# A minibinder interface with a Bacteroidota helix-turn-helix regulator

## The starting design

The starting design is a helical minibinder of 75 residues, modelled against a helix-turn-helix transcriptional regulator from Bacteroidota, or possibly one domain of it.

Target sequence: MKNITDKDILKQYISKELSDWKVQADYYELNKDWLDKSAMIAIKILSTLRSLSLTQKELAESIGVTPQYINKVVKGQENLSLETICKIERALGVTLIAVPAFETTQLNTQQNRLSV

Starting binder sequence: SENLDDLLEIGVIQLKRFAGDIKEKIAVKVFEKKAKKVESYEEAVELLEELEKALEKSKNERIKSFIRFLIKVLQ

All structures and shifts in binding described here come from a computational model, and none is measured.

Binder helix 1 supplies much of the interface. Its Leu7 and Ile10 cover a nonpolar target surface formed by Ala39, Ala42, Ile43 and Leu46, flanked by polar contacts from binder Asp6, Glu9, Gln14 and Arg17. Helix 4 brings Phe66, Phe69 and Val73 against target Ile43, and Tyr41 of helix 3 lies against target Arg50.

Each round alters the binder and is compared with the template, the best design up to that point.

## Helix 2 and the polar contacts of helix 1

Round 1 introduces Lys29Leu in helix 2, where the lysine has no persistent contact with the target. The variant is predicted to bind better and becomes the template. Leu29 rests against target Glu17 and Trp21, and binder Lys16 and Ala19 also engage Trp21. A nonpolar side chain probably helps settle this part of the binder against the indole ring.

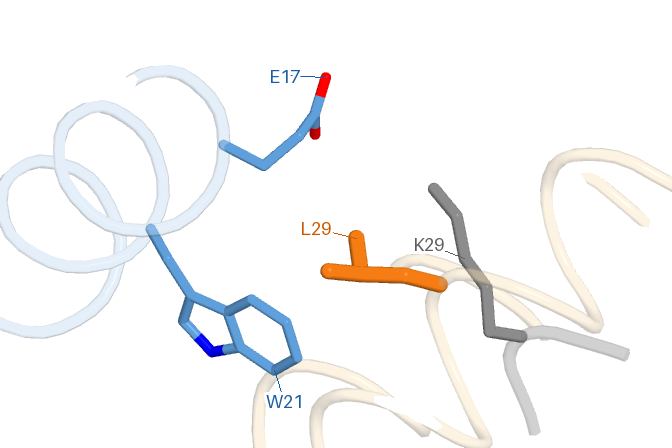
Lys29Leu beside target Glu17 and Trp21, with the old side chain in gray, the new one in orange and target residues in blue. In every panel, a dashed line is a polar contact in that particular model; the description keeps to bonds found in a majority of the models.

Round 2 combines Arg17Leu and Val73Ser. The arginine touches target Tyr28 and Leu35 and hydrogen-bonds to Gln77, while the valine touches Ile43. Predicted binding is far worse. Leu17 retains only Tyr28, and Ser73 trades its nonpolar contact for a backbone hydrogen bond to target Ser47. Either loss could be responsible.

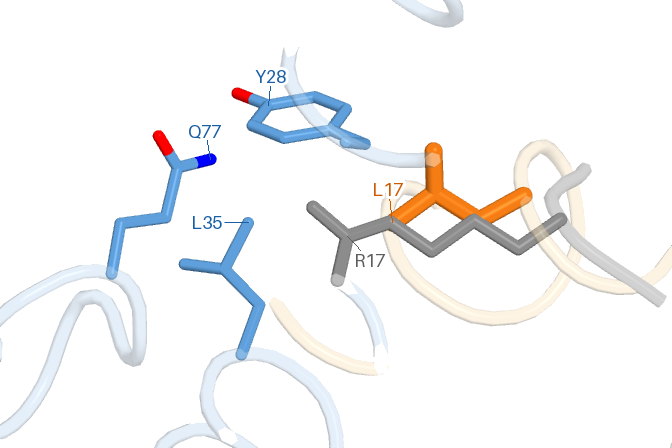
Arg17Leu with target Tyr28, Leu35 and Gln77.

In round 3, Lys16Arg replaces a residue that forms a salt bridge with target Glu17 and meets Trp21 through both packing and a backbone hydrogen bond. The model has the variant binding about as well as the template, which stays in place. Arginine loses the hydrogen bond but keeps the other contacts, suggesting that either long, positive side chain serves.

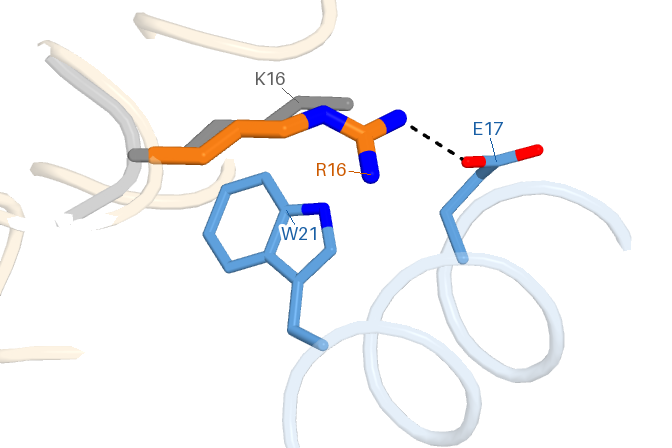
Lys16Arg with target Glu17 and Trp21.

Round 4 pairs Asp6Leu with Leu70Pro. Asp6 touches target Leu46 and Val74, hydrogen-bonds to Gln56 and forms a salt bridge with Lys75; Leu70 only grazes Ile43. This design is predicted to bind worse. Leu6 merely rests against Lys75, Pro70 has no lasting contact, and binder Glu9 loses its own salt bridge to Lys75. The missing polar bonds may matter, but proline could also distort helix 4.

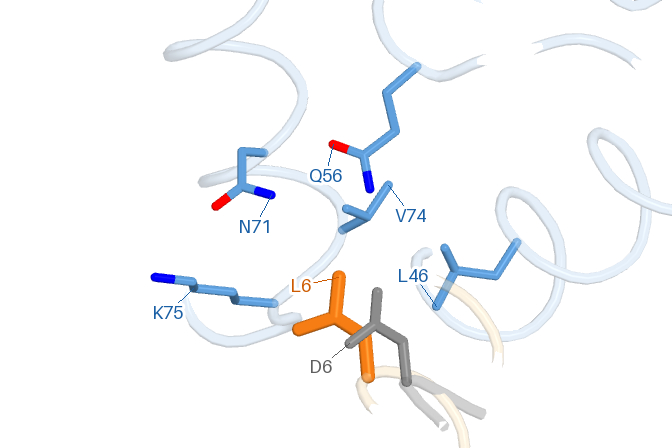
Asp6Leu with target Leu46, Gln56, Val74 and Lys75.

## The nonpolar center and its borders

Round 5 makes Phe69Ser and Leu70Ala. The phenylalanine covers target Met40 and Ile43, and the leucine brushes Ile43. The pair is expected to bind far worse. Neither small residue holds a contact with the target, and binder Phe66 also leaves Ile43. Removing so much bulk probably uncovers the nonpolar patch and may loosen the binder's core.

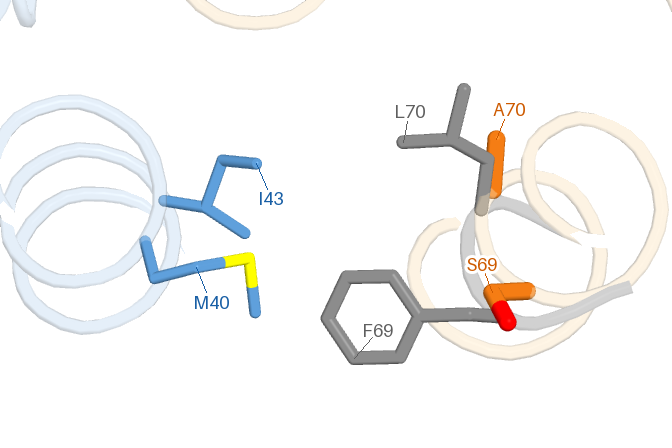
Phe69Ser and Leu70Ala with target Met40 and Ile43.

Round 6 tests Asp6Asn, at the position bonded to target Gln56 and Lys75, together with Glu49Lys, at a helix 3 site away from the interface. Predicted binding is essentially unchanged, and the template is kept. Asn6 preserves the Gln56 hydrogen bond and the contacts with Leu46 and Val74, while Lys49 stays clear of the target. The lost salt bridge to Lys75 appears dispensable.

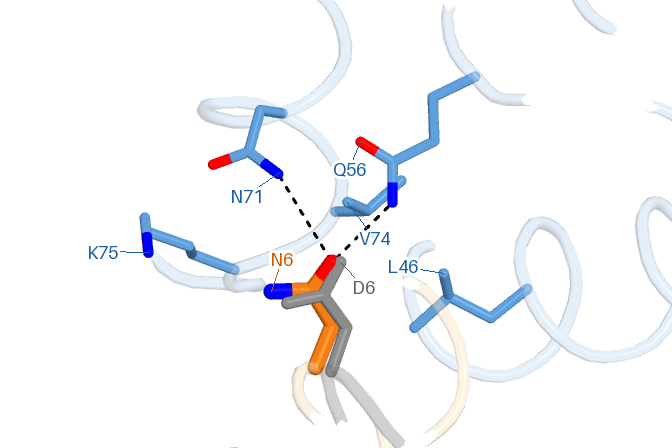
Asp6Asn with target Leu46, Gln56, Val74 and Lys75.

Leu7Ile and Arg17Thr make up round 7. Leu7 lies against target Ile43 and Leu46, and Arg17 reaches Tyr28, Leu35 and Gln77. The variant is predicted to bind worse. Ile7 keeps only Leu46, and Thr17 just skims Tyr28. Both replacements branch close to the backbone, which may limit their reach and suits a helix less well, but their effects cannot be separated.

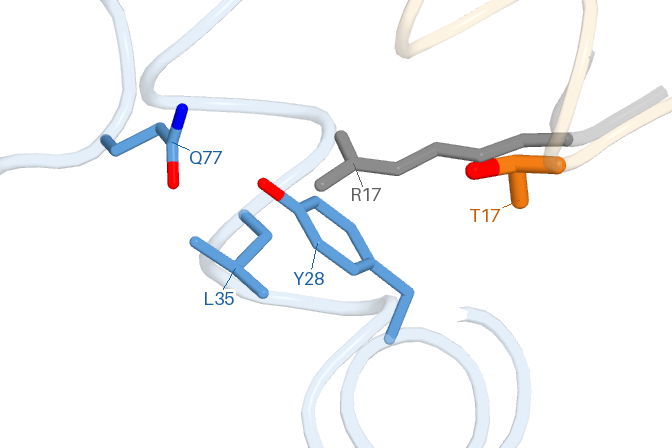
Arg17Thr with target Tyr28, Leu35 and Gln77.

Round 8 joins Phe69Ala, at the ring covering target Met40 and Ile43, with Leu74Phe, whose original residue makes a backbone hydrogen bond to Arg50. In the model, the result binds worse. Phe74 keeps that bond, whereas Ala69 falls out of contact. The missing ring at 69 is the likelier cause, although it is not tested alone.

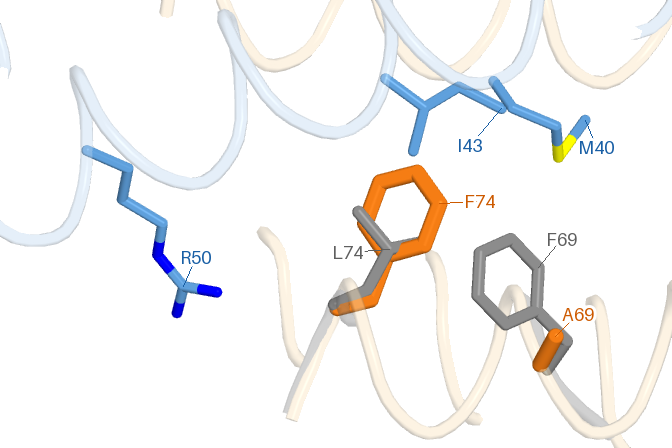
Phe69Ala and Leu74Phe with target Met40, Ile43 and Arg50.

## The surfaces around target Arg50 and Asp36

Round 9 makes the single change Tyr41Glu, at the helix 3 residue lying against target Arg50. The variant is predicted to bind far worse, and the model cannot place it reliably on the target. Glutamate might seem a natural partner for arginine, but without a trustworthy structure the contacts cannot explain the result.

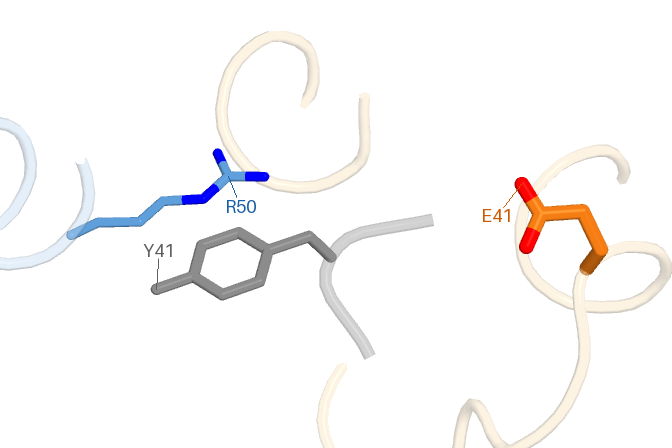
Tyr41Glu near target Arg50, with the variant superimposed on the template's pose.

In round 10, Gln14Asp alters a residue that hydrogen-bonds to target Asp36 and touches Ala39. Computed binding is worse. Asp14 loses the bond and only grazes Ala39. It is shorter than glutamine, normally cannot donate a hydrogen bond, and brings negative charge near Asp36, all plausible costs.

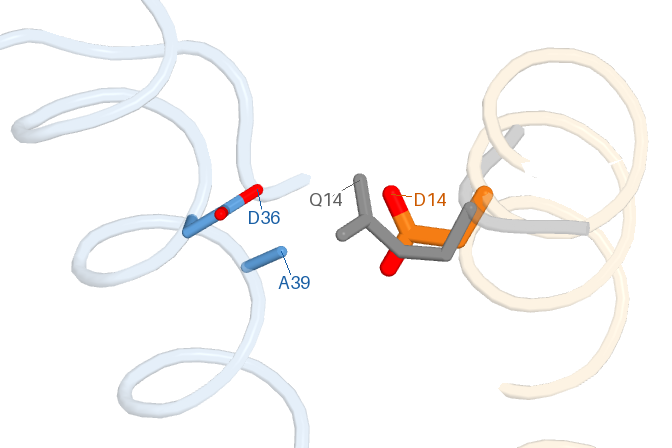
Gln14Asp with target Asp36 and Ala39.

Round 11 combines Tyr41Arg and Leu74Ile. Both original residues meet target Arg50, the tyrosine by packing and the leucine through a backbone hydrogen bond. The design is predicted to bind about equally well and is not adopted. Arg41 still lies against Arg50 despite their like charges, Ile74 keeps the bond, and binder Gln75 adds another. Taken with round 9, this suggests that a long or flat side chain matters more at 41 than opposite charge.

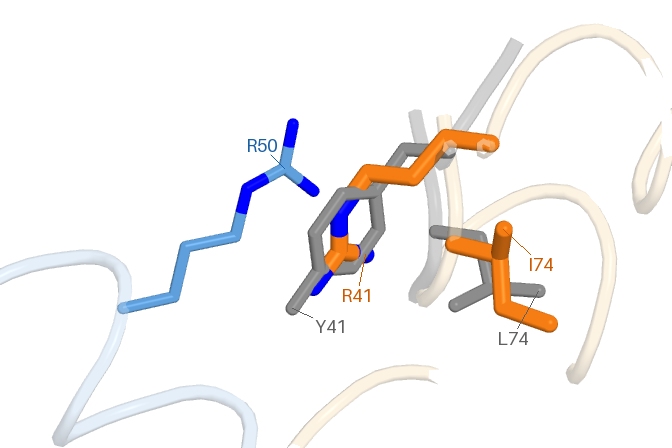
Tyr41Arg and Leu74Ile with target Arg50.

Round 12 tries Gln14Val, again replacing the partner of target Asp36 and Ala39. This variant is expected to bind worse. Val14 touches target Met40 instead, and binder Phe66 gains contact there too. The added nonpolar contact apparently does not make up for what glutamine provides.

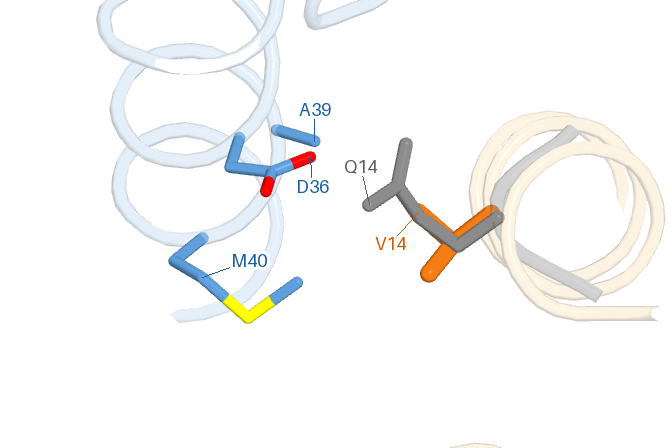
Gln14Val with target Asp36, Ala39 and Met40.

Round 13 couples Gln14His with Phe69Val, changing the hydrogen-bond partner of target Asp36 and the ring over Met40 and Ile43. Binding is predicted to be far worse. His14 touches Ala39 without bonding to Asp36, and Val69 only brushes Met40. Both losses echo earlier rounds, and they may add together.

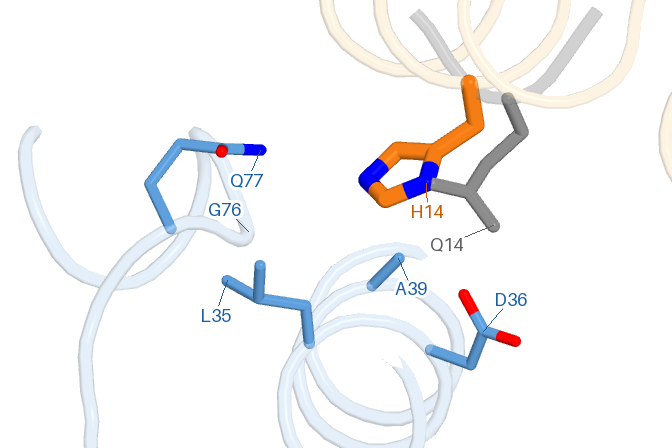
Gln14His with target Asp36, Ala39 and their neighbors Leu35, Gly76 and Gln77.

## The surfaces around target Trp21, Tyr28 and Gln77

Round 14 introduces Arg17Asn and Lys25Leu. Arg17 contacts target Tyr28, Leu35 and Gln77, while Lys25 in helix 2 lies against Leu18 and Trp21. The pair is predicted to bind better, and this design becomes the template. Asn17 keeps Tyr28 and hydrogen-bonds to target Gln24, and Leu25 keeps the lysine's partners. Binder Phe18 gains contact with Tyr28, although Lys16, Val28 and Leu29 no longer rest on Trp21. The new bond may help, as may an uncharged side chain on a nonpolar surface, but neither change is isolated.

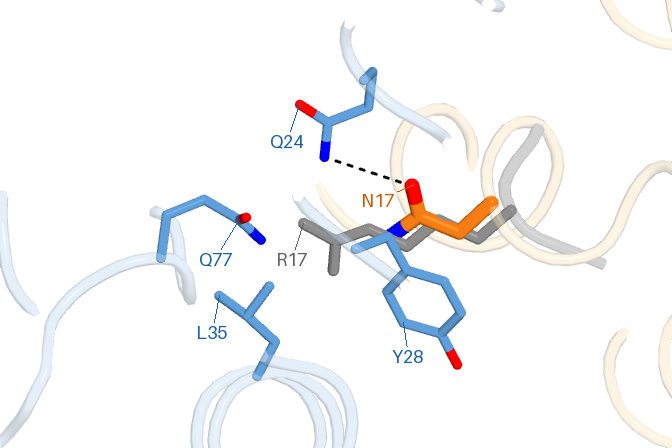
Arg17Asn with target Gln24, Tyr28, Leu35 and Gln77.

Round 15 applies Asp6Asn and Phe18His. Asp6 still bonds to target Gln56 and Lys75, and Phe18 sits against Tyr28. The model predicts about the same binding, so the template stands. Asn6 again keeps its contacts apart from the salt bridge, and His18 lightly touches target Tyr28 and Asp36. Neither the charge at 6 nor close packing at 18 seems essential.

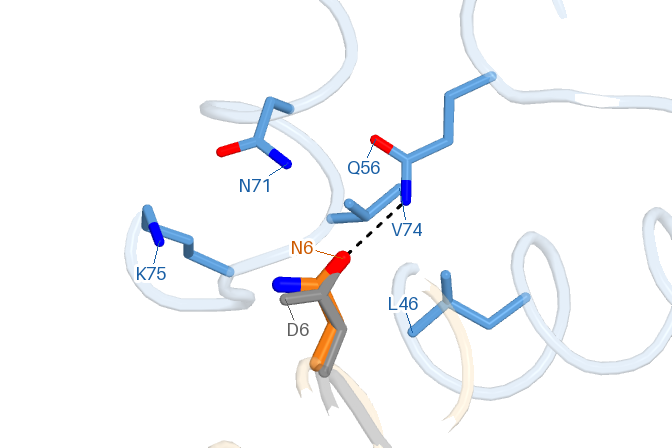
Asp6Asn with target Leu46, Gln56, Val74 and Lys75.

In round 16, Asn17Tyr accompanies Leu25Lys. Asn17 meets target Gln24 and Tyr28, and Leu25 meets Leu18 and Trp21. The variant is predicted to bind worse. Tyr17 stays against Tyr28 but bonds to Gln77 in place of Gln24, while Lys25 and binder Ile22 both lose target Leu18. Because both positions from round 14 change again, their separate contributions remain unresolved.

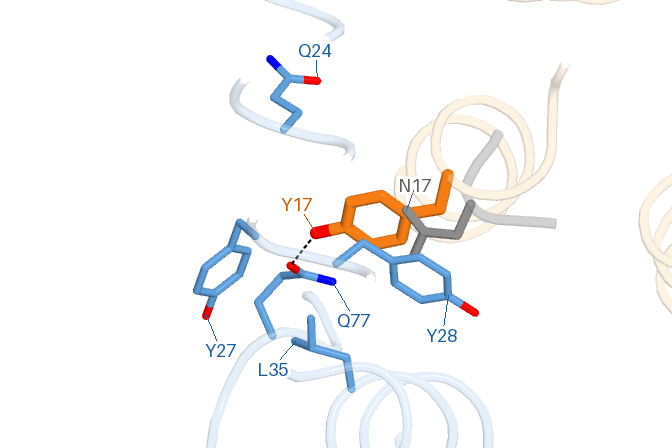
Asn17Tyr with target Gln24, Tyr27, Tyr28, Leu35 and Gln77.

Round 17 makes Ile22Ser, at a helix 2 residue touching target Leu18. Predicted binding hardly moves, and the template is retained. Ser22 makes only glancing contact with Leu18 and Trp21, while distant binder Glu2 gains a hydrogen bond to target Gln56. The isoleucine probably contributes little.

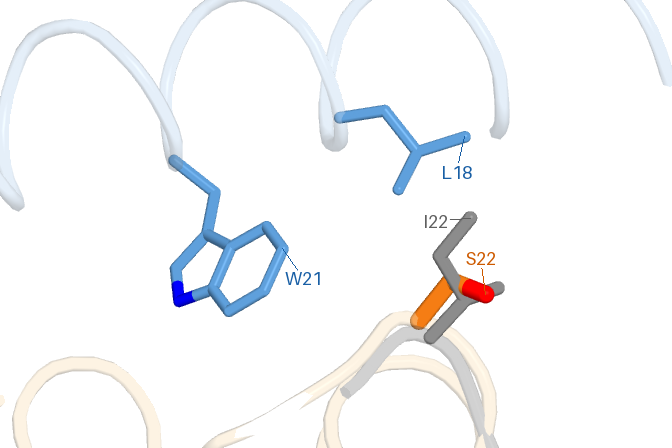
Ile22Ser with target Leu18 and Trp21.

Round 18 tests Ile13Ser, where the isoleucine rests against target Gln77. The variant is expected to bind much as the template does and is not carried forward. Ser13 hydrogen-bonds to Gln77, so a polar contact seems able to stand in for a nonpolar one here.

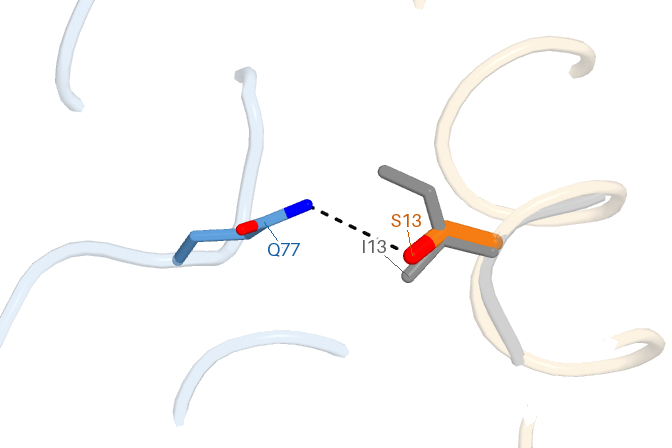
Ile13Ser with target Gln77.

## The resulting design

The best design comes from round 14 and carries Arg17Asn, Lys25Leu and Lys29Leu. Its interface is modelled with confidence, and it is predicted to bind far better than the starting design.

Final binder sequence: SENLDDLLEIGVIQLKNFAGDIKELIAVLVFEKKAKKVESYEEAVELLEELEKALEKSKNERIKSFIRFLIKVLQ

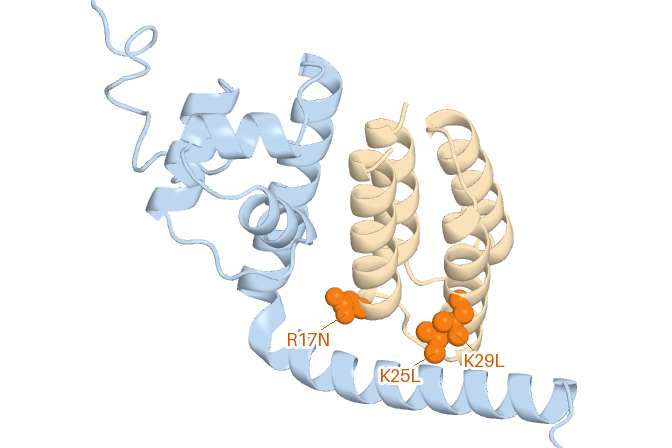
The final complex, with the target in pale blue, the binder in pale orange and the side chains that differ from the start as orange spheres.

## What this target wants from a binder

The predictions favor nonpolar cover for the target surface from Ala39 to Leu46, supplied by binder Leu7, Ile10, Phe66, Phe69 and Val73. Every variant with a smaller residue at 69 is predicted to bind worse, though each carries another change. Helix 2 extends this cover toward target Leu18 and Trp21, with leucine favored at 29 on its own and at 25 in combination with Asn17.

Around the center, the model favors specific hydrogen bonds: binder Gln14 to target Asp36, aspartate or asparagine at 6 to Gln56, and, less certainly, Asn17 to Gln24. Position 41 accommodates tyrosine against target Arg50, or arginine when accompanied by Ile74. Lysine or arginine suits position 16 beside target Glu17, and positions 13 and 22 tolerate serine.

The predictions argue most directly against glutamate at 41 and aspartate or valine at 14. Evidence from paired changes also discourages trimming the nonpolar face of helix 4, placing proline within it, or using leucine, threonine or tyrosine at 17.